Mutating a nanobody against a bacterial GIY-YIG nuclease family protein

The starting design is a 123-residue nanobody (VHH) with no dependable modelled position on its target, a bacterial GIY-YIG nuclease family protein or possibly one domain of it. Every structure and every effect on binding described here is a prediction made by computer, not a measurement.

Target: MFCVYAIESVAKKRVYIGHTNSIDNRLKYHNSGYVKSTSKDMPWRLVAVERIEGKDQARWIERSLKKSRGKRLKWMDKNRV

Starting nanobody: QVQLVESGGGLAQAGGSLRLSCAASGRISSDYLLAWFRQPPGKEREFVAAGSVNLKSTYYADSVKGRFTISRDNAKNTVYLQMNSLKPEDTAVYYCAAINAYAARGGGDYDYWGQGTQVTVSS

In silico complex, binder last:
Amino acid sequence: MFCVYAIESVAKKRVYIGHTNSIDNRLKYHNSGYVKSTSKDMPWRLVAVERIEGKDQARWIERSLKKSRGKRLKWMDKNRV
Amino acid sequence: QVQLVESGGGLAQAGGSLRLSCAASGRISSDYLLAWFRQPPGKEREFVAAGSVNLKSTYYADSVKGRFTISRDNAKNTVYLQMNSLKPEDTAVYYCAAINAYAARGGGDYDYWGQGTQVTVSS
């Protein structure tokens, strides 16, 4: 079981999109400072998640959401936690 | 509903130390991050330090790393920020926060924030 997720910076209005097989572990990892692309905007909170059966499908959806702000915003609204 | 109350702010000399306290009125779930933020004069609020409720995971803004330490006294339900090697640029109102890492759908965020405590560092 995989998921596509969105996290939002508490301090800044920035959003990061990713995929994972363990959302709790991945969120903790972002908030540990080890993820270079997200370490500057800590702390992060989970704001949207969609369960996806396969890893390849999750990666494809993640790429699609990164390419289009409009698609990303609609997806986040539909899948808001 | 949890209330957070900061104390320990005040005036310090450059190079000095202060310890801020943040007392919580109730239980804070492990879904929360405990955090310190600050708002310097005329600037936006900025992140200082945060950690998991048990503080096994902690992290700091680059500007304070090595000088500030977040800690907790579980018996007193109190979070601390030890501030060493203070600089004039550390002057700010400091806020304690409990940040819900899992934002609630449709209900908005239910983060908890303290009222703030002023820290002033003279050169």
């Amino acid at each position: 079981m995989f998921c596509v997720y969105a996290i939002e910076s508490v301090a800044k209005k920035r959003v990061y999109i990713g995929h994972t097989n363990s959302i709790d572990n991945r969120l903790k990892y972002h908030n540990s400072g080890y993820v270079k692309s997200t370490s500057k905007d800590m702390p992060w909170r989970l704001v949207a998640v969609e369960r996806i059966e396969g890893k390849d499908q999750a990666r494809w959806i993640e790429r699609s959401l990164k390419k289009s702000r409009g698609k990303r915003l609609k997806w986040m609204d539909k899948n808001r936690v | 509903q949890v209330q957070l109350v900061e104390s320990g702010g005040g005036l310090a000399q450059a190079g000095g130390s202060l310890r801020l306290s943040c007392a919580a009125s109730g239980r804070i779930s492990s879904d929360y991050l405990l955090a310190w933020f600050r708002q310097p004069p005329g600037k936006e609020r900025e992140f200082v330090a945060a950690g998991s409720v048990n503080l096994k995971s902690t992290y700091y803004a680059d500007s304070v790393k090595g000088r500030f330490t977040i800690s907790r006294d579980n018996a007193k339900n109190t979070v601390y920020l030890q501030m060493n090697s203070l600089k004039p640029e550390d002057t700010a109102v400091y806020y304690c926060a409990a940040i819900n890492a899992y934002a609630a759908r449709g209900g908005g965020d239910y983060d908890y924030w303290g009222q703030g405590t002023q820290v002033t560092v003279s050169s």

Residues are numbered sequentially along each chain, not by an antibody scheme. Mutations are always in the nanobody, and each variant is built on and compared with the incumbent, the best design so far.

1. Q: With the nanobody's position unsettled, Ala101 in CDR3 has no known partner, so what does leucine in place of Ala101 do? A: Predicted binding is far stronger, and this variant becomes the incumbent. Leu101 lies against the target's Arg45 and forms a backbone-to-backbone hydrogen bond with the target's Leu46. The larger side chain probably helps seat the loop along this strand.

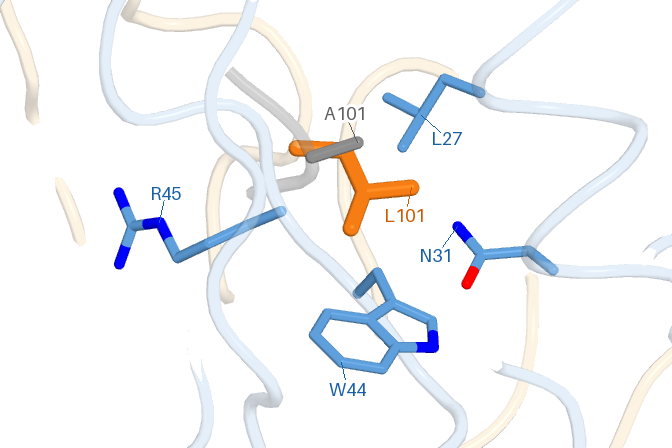
Leucine in place of Ala101, with the old side chain gray, the new one orange, and the target's Leu27, Asn31, Trp44 and Arg45 blue. In every panel, a dashed line is a polar contact in that particular model; a bond that most other predictions lack is treated as absent in the text.

2. Q: Val53 in CDR2 has no lasting contact, Asn100 makes a backbone hydrogen bond to the target's Arg45, and Leu101 holds the same strand. What follows from tryptophan in place of Val53, glutamine in place of Asn100 and valine in place of Leu101? A: Computed binding goes down, so the incumbent stays. Trp53 finds no partner, and Gln100 and Val101 keep their predecessors' contacts, but the nanobody's Ala104 leaves the target's Leu46 and Val47. The loop may sit differently, though no single mutation can be blamed.

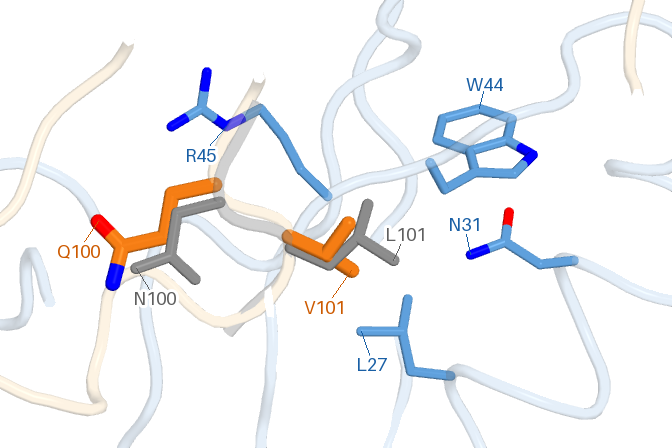
Valine in place of Leu101 and glutamine in place of Asn100, with the target's Leu27, Asn31, Trp44 and Arg45.

3. Q: Leu55 and Ser57 in CDR2 make no regular contact, while Ala103 in CDR3 grazes the target's Arg45 and Val81. How does a variant fare with tyrosine in place of Leu55, lysine in place of Ser57 and glycine in place of Ala103? A: The predicted effect is positive, and all three mutations carry forward. Lys57 reaches the target's Ser32, Gly103 brushes its Leu46 and Val81, and Tyr55 has no partner. Lysine's reach may help, but it is not tested alone. Ala104 loses the same contacts as in variant 2, so that loss need not be harmful.

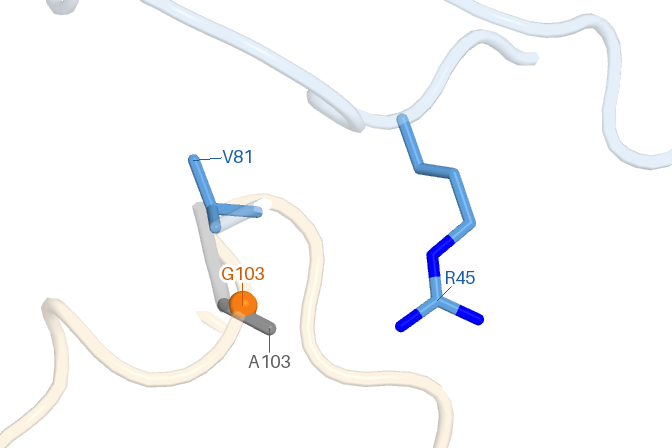
Glycine in place of Ala103, with the target's Arg45 and Val81.

4. Q: In CDR3, Ile99 rests on the target's Arg45 and Ala104 skims its Val81. What comes of tryptophan in place of Ile99 and glycine in place of Ala104? A: Predicted binding is much weaker, and both mutations are dropped. Trp99 spreads over the target's Val10, Pro43 and Arg45, and the nanobody's Asp62 gains a salt bridge to the target's Lys12. However, Gly104 touches nothing consistently and Leu101 comes off Arg45. The ring may shift the fit, or glycine may loosen the loop.

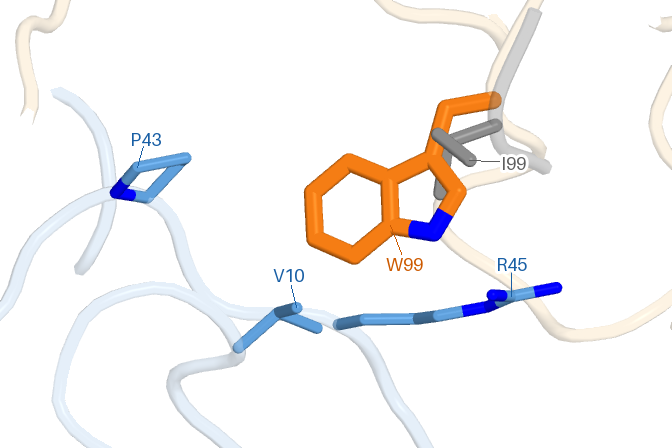
Tryptophan in place of Ile99, with the target's Val10, Pro43 and Arg45.

5. Q: Leu33 in CDR1 sits against the target's Pro43. What is the effect of lysine in place of Leu33? A: Computed binding falls sharply, and the incumbent keeps leucine. The nanobody no longer has a reliable position. This lone mutation puts a charge against proline's nonpolar ring, where giving up its surrounding water is probably costly.

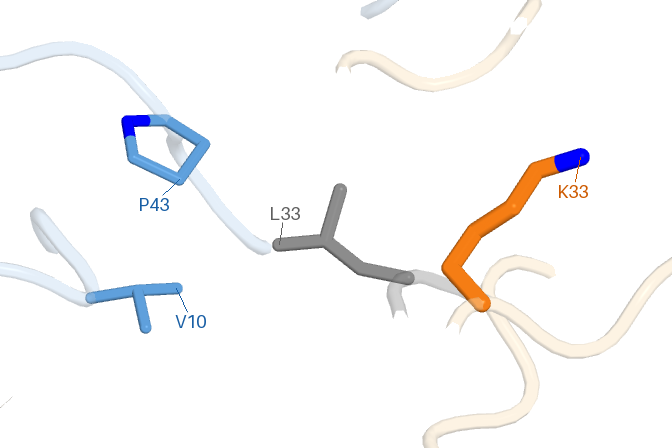
Lysine in place of Leu33, overlaid on the earlier design's pose, with the target's Val10 and Pro43.

6. Q: Asn100 has its backbone hydrogen bond to the target's Arg45, and Tyr102 leans on the target's Asp24 and Leu27. What happens with proline in place of Asn100 and phenylalanine in place of Tyr102? A: Predicted binding is stronger, making this the new incumbent. Phe102 keeps both partners, while Pro100 only grazes Arg45 and Leu101 slips off it. In CDR2, Tyr55 now meets the target's Lys28 and Asn31, and Lys57 adds the target's Met42. Proline may stiffen CDR3 in a shape that brings CDR2 closer, though the two mutations cannot be separated.

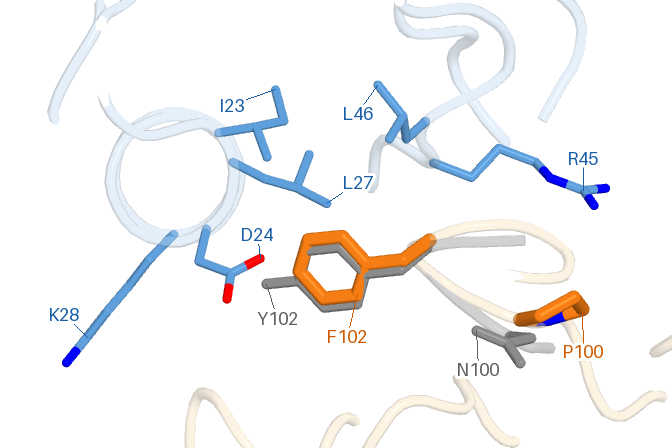
Phenylalanine in place of Tyr102 and proline in place of Asn100, with target residues including Asp24, Leu27 and Arg45.

7. Q: Neither Leu34 in CDR1 nor Gly106 in CDR3 holds on to the target. What about isoleucine in place of Leu34 and serine in place of Gly106? A: Computed binding is about the same, and the incumbent stands. Neither new residue engages the target, which probably explains the tolerance.

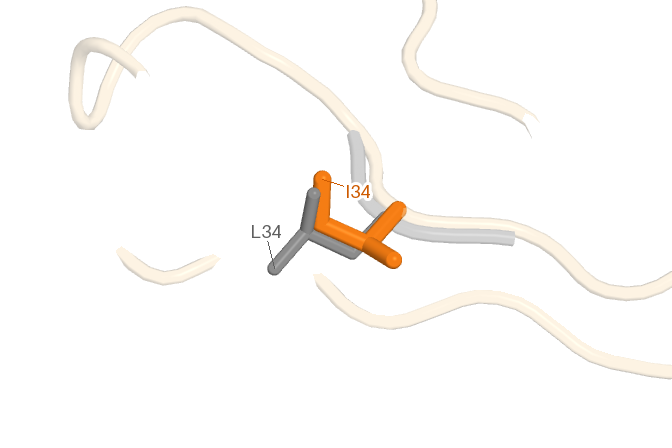
Isoleucine in place of Leu34, with no target residue close enough to draw.

8. Q: Ala50 in CDR2 lightly touches the target's Pro43, and Arg105 in CDR3 forms a salt bridge with the target's Asp24. What results from threonine in place of Ala50 and histidine in place of Arg105? A: The predicted effect is strongly negative, and neither mutation is kept. The model cannot place this variant with confidence. Histidine is shorter than arginine and mostly uncharged, so it is unlikely to preserve the bridge, and threonine may crowd Pro43. Either could be responsible.

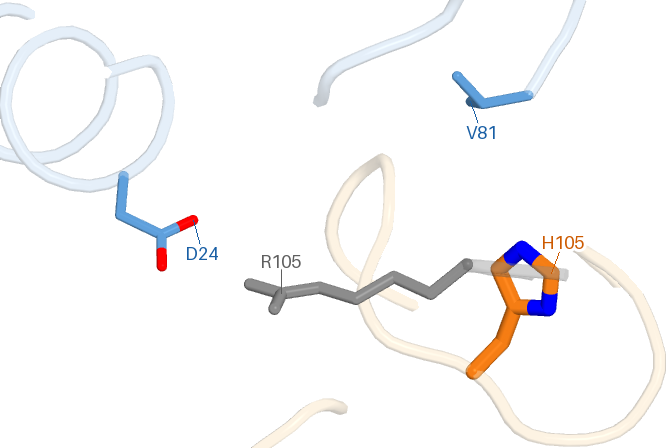
Histidine in place of Arg105, overlaid on the earlier design's pose, with the target's Asp24 and Val81.

9. Q: Like Leu34, Gly108 in CDR3 lacks a regular partner. What does isoleucine in place of Leu34 do alongside alanine in place of Gly108? A: Predicted binding holds roughly level, so nothing carries forward. Both replacements stay off the target and apparently leave the interface undisturbed.

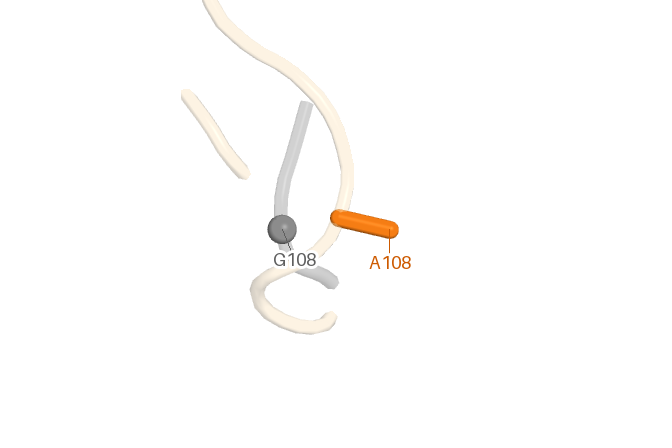
Alanine in place of Gly108, with no target residue near enough to show.

10. Q: Tyr55 lies on the target's Lys28 and Asn31, Pro100 skims its Arg45, and Gly103 brushes its Leu46 and Val81. How does the design respond to glutamate in place of Tyr55, tryptophan in place of Pro100 and tyrosine in place of Gly103? A: Computed binding goes down steeply, and the incumbent remains. Trp100 makes a backbone hydrogen bond to Arg45, and Tyr103 presses on the target's Leu46, Val49 and Val81, but Glu55 has no lasting contact. The nanobody's Lys57 and Tyr59 lose their packing with the target's Met42 and Asn31 respectively, and the Arg105 salt bridge breaks. Added bulk in CDR3 may pry other contacts apart, and losing the ring at 55 may contribute.

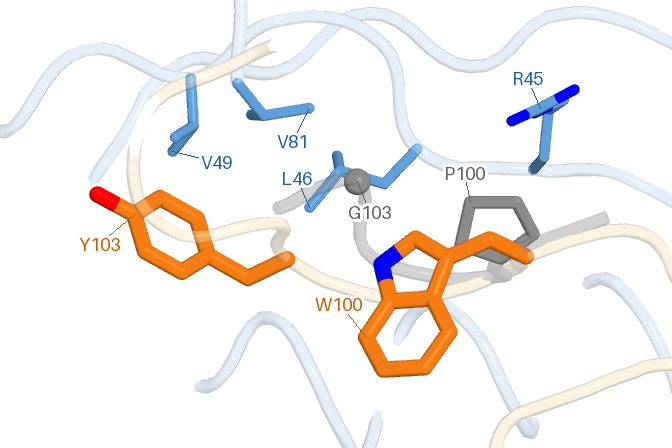
Tyrosine in place of Gly103 and tryptophan in place of Pro100, with the target's Arg45, Leu46, Val49 and Val81.

11. Q: Given that Tyr55 covers the target's Lys28 and Asn31, what does arginine in place of Tyr55 do? A: Predicted binding is weaker, so tyrosine stays. Arg55 only grazes the target's Lys28 and Ser32, and Lys57 again loses the target's Met42. Repulsion from Lys28 is possible, but negatively charged glutamate also fails to hold this site, suggesting that the ring's flat surface matters.

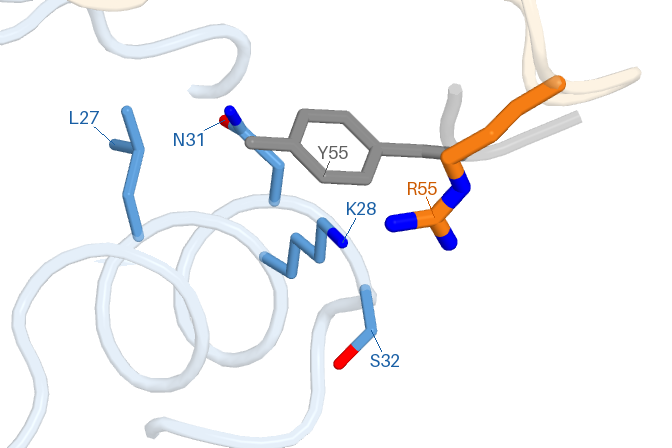
Arginine in place of Tyr55, with the target's Leu27, Lys28, Asn31 and Ser32.

12. Q: Gly106 and Asp109 in CDR3 have no consistent target contact. What is the result of serine in place of Gly106 and serine in place of Asp109? A: The predicted effect is neutral, and the incumbent is retained. Neither serine finds a partner, so the charge at 109 seems dispensable.

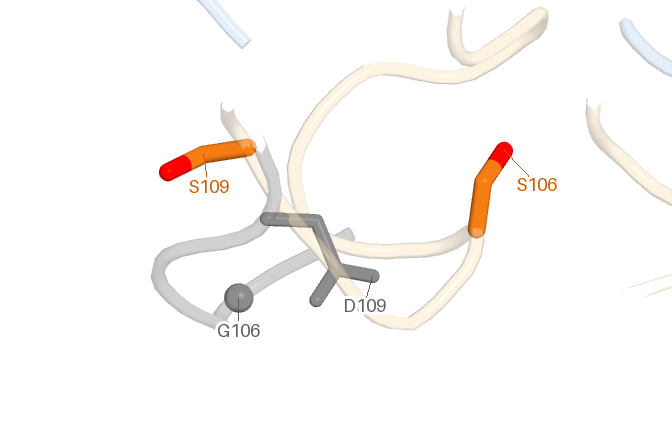
Serine in place of both Asp109 and Gly106, with no target residue close enough to appear.

13. Q: Phe102 rests against the target's Asp24 and Leu27. What happens with asparagine in place of Phe102? A: Computed binding is essentially unchanged, and phenylalanine stays. Asn102 hydrogen-bonds to Asp24 while still contacting Leu27, and the nanobody's Leu101 returns to the target's Arg45. These gains plausibly offset the lost ring.

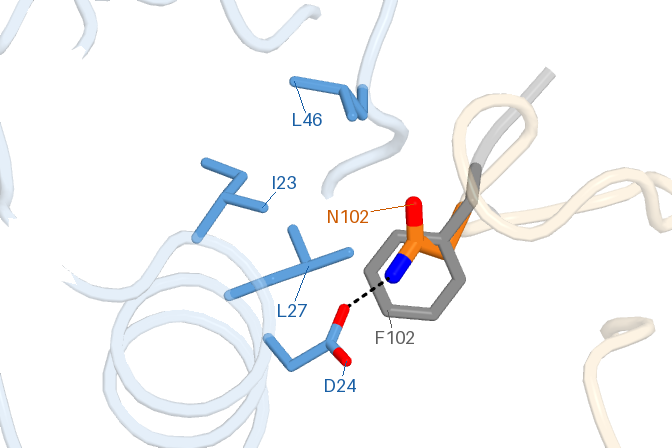
Asparagine in place of Phe102, with the target's Ile23, Asp24, Leu27 and Leu46.

14. Q: Phe102 contacts the target's Asp24 and Leu27, Gly103 grazes its Leu46 and Val81, and Ala104 lies just within reach of Val81. What follows from tryptophan in place of Phe102, histidine in place of Gly103 and methionine in place of Ala104? A: Predicted binding is far weaker, and all three are discarded. Trp102 keeps only Leu27, His103 brushes the target's Leu27, Arg45 and Leu46, and Met104 skims Asp24. The nanobody's Phe47 leaves the target's Val10, Ile99 leaves Arg45, and the Arg105 salt bridge disappears. Three enlarged neighbours probably overfill the space.

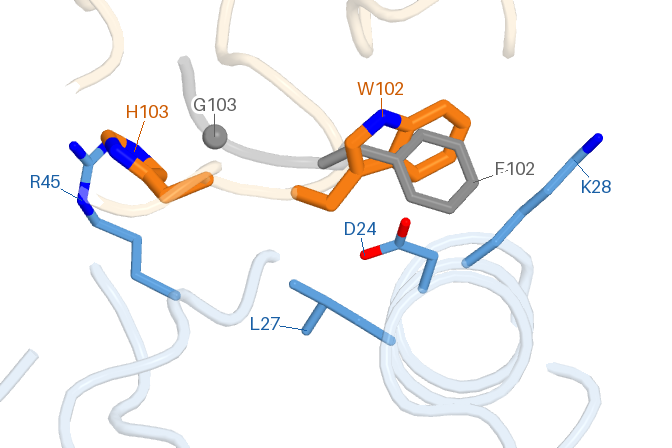
Tryptophan in place of Phe102 and histidine in place of Gly103, with the earlier nanobody overlaid on the new pose beside the target's Asp24, Leu27, Lys28 and Arg45.

15. Q: Gly108 has no partner on the target, so what does alanine in place of Gly108 do alone? A: Computed binding stays about where it is, as does the incumbent. Ala108 makes no lasting contact, and the loop apparently has room for its methyl group.

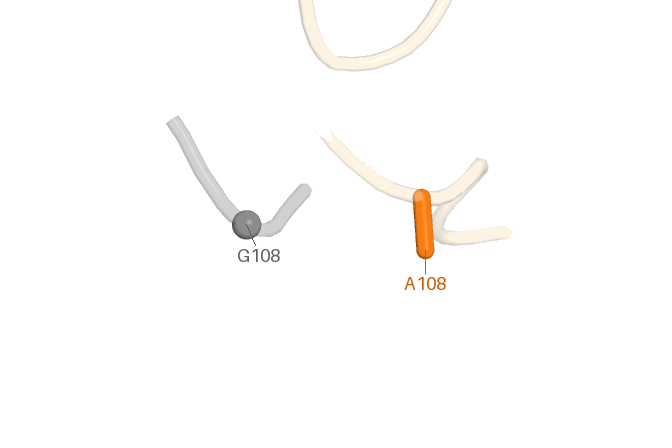
Alanine in place of Gly108, with the earlier nanobody overlaid on the new pose and no target residue close enough to draw.

16. Q: Tyr110 in CDR3 does not regularly touch the target. What comes of serine in place of Tyr110? A: Predicted binding is much the same, and the mutation is not adopted. Ser110 also stays off the target, so this ring appears to contribute little.

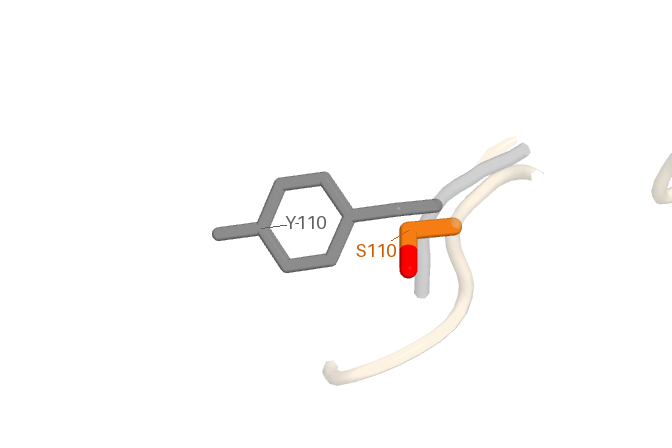
Serine in place of Tyr110, with no target residue near enough to show.

The best design overall is variant 6, which carries Tyr55, Lys57, Pro100, Leu101, Phe102 and Gly103. Its predicted binding is far stronger than the starting design's, and its interface is modelled with confidence.

Final nanobody: QVQLVESGGGLAQAGGSLRLSCAASGRISSDYLLAWFRQPPGKEREFVAAGSVNYKKTYYADSVKGRFTISRDNAKNTVYLQMNSLKPEDTAVYYCAAIPLFGARGGGDYDYWGQGTQVTVSS

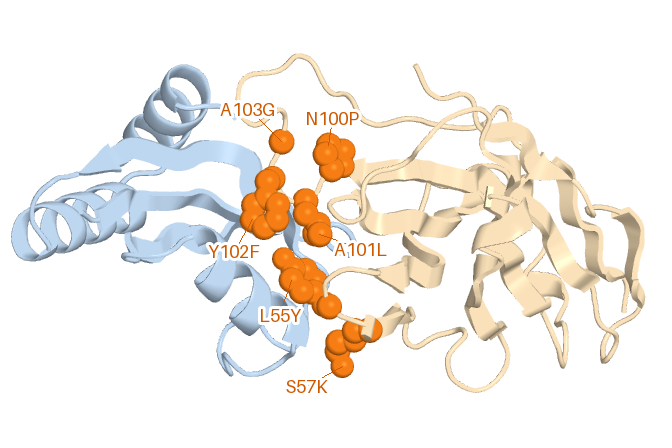
The whole final complex, with the target pale blue, the nanobody pale orange, and side chains that differ from the start as orange spheres.

Against this target, the predictions favor nonpolar cover for its Val10, Ala11 and Pro43, supplied by the nanobody's Leu33 and framework residues Phe37 and Phe47. Along the target's strand, they favor leucine at nanobody position 101, its backbone bonded to Leu46, with Ile99 against the target's Arg45 and Asp111 forming a salt bridge to it.

At the target's helix, the preferred arrangement pairs the nanobody's Arg105 with Asp24 and puts phenylalanine or asparagine at 102 beside Asp24 and Leu27. In CDR2, it has Tyr55 on the target's Lys28 and Asn31, and the long Lys57 reaching its Ser32 and Met42. The nanobody's Tyr59 hydrogen-bonds to the backbone of the target's Asn31 and also contacts its Met42 and Pro43.

The predictions argue against lysine at nanobody position 33 and charged replacements at 55. Less certainly, because these mutations come in groups, they disfavor bulky rings at 99, 100 and 103 and changes that break the Arg105 salt bridge. Positions 34, 106, 108, 109 and 110 tolerate the substitutions tried but offer no predicted gain.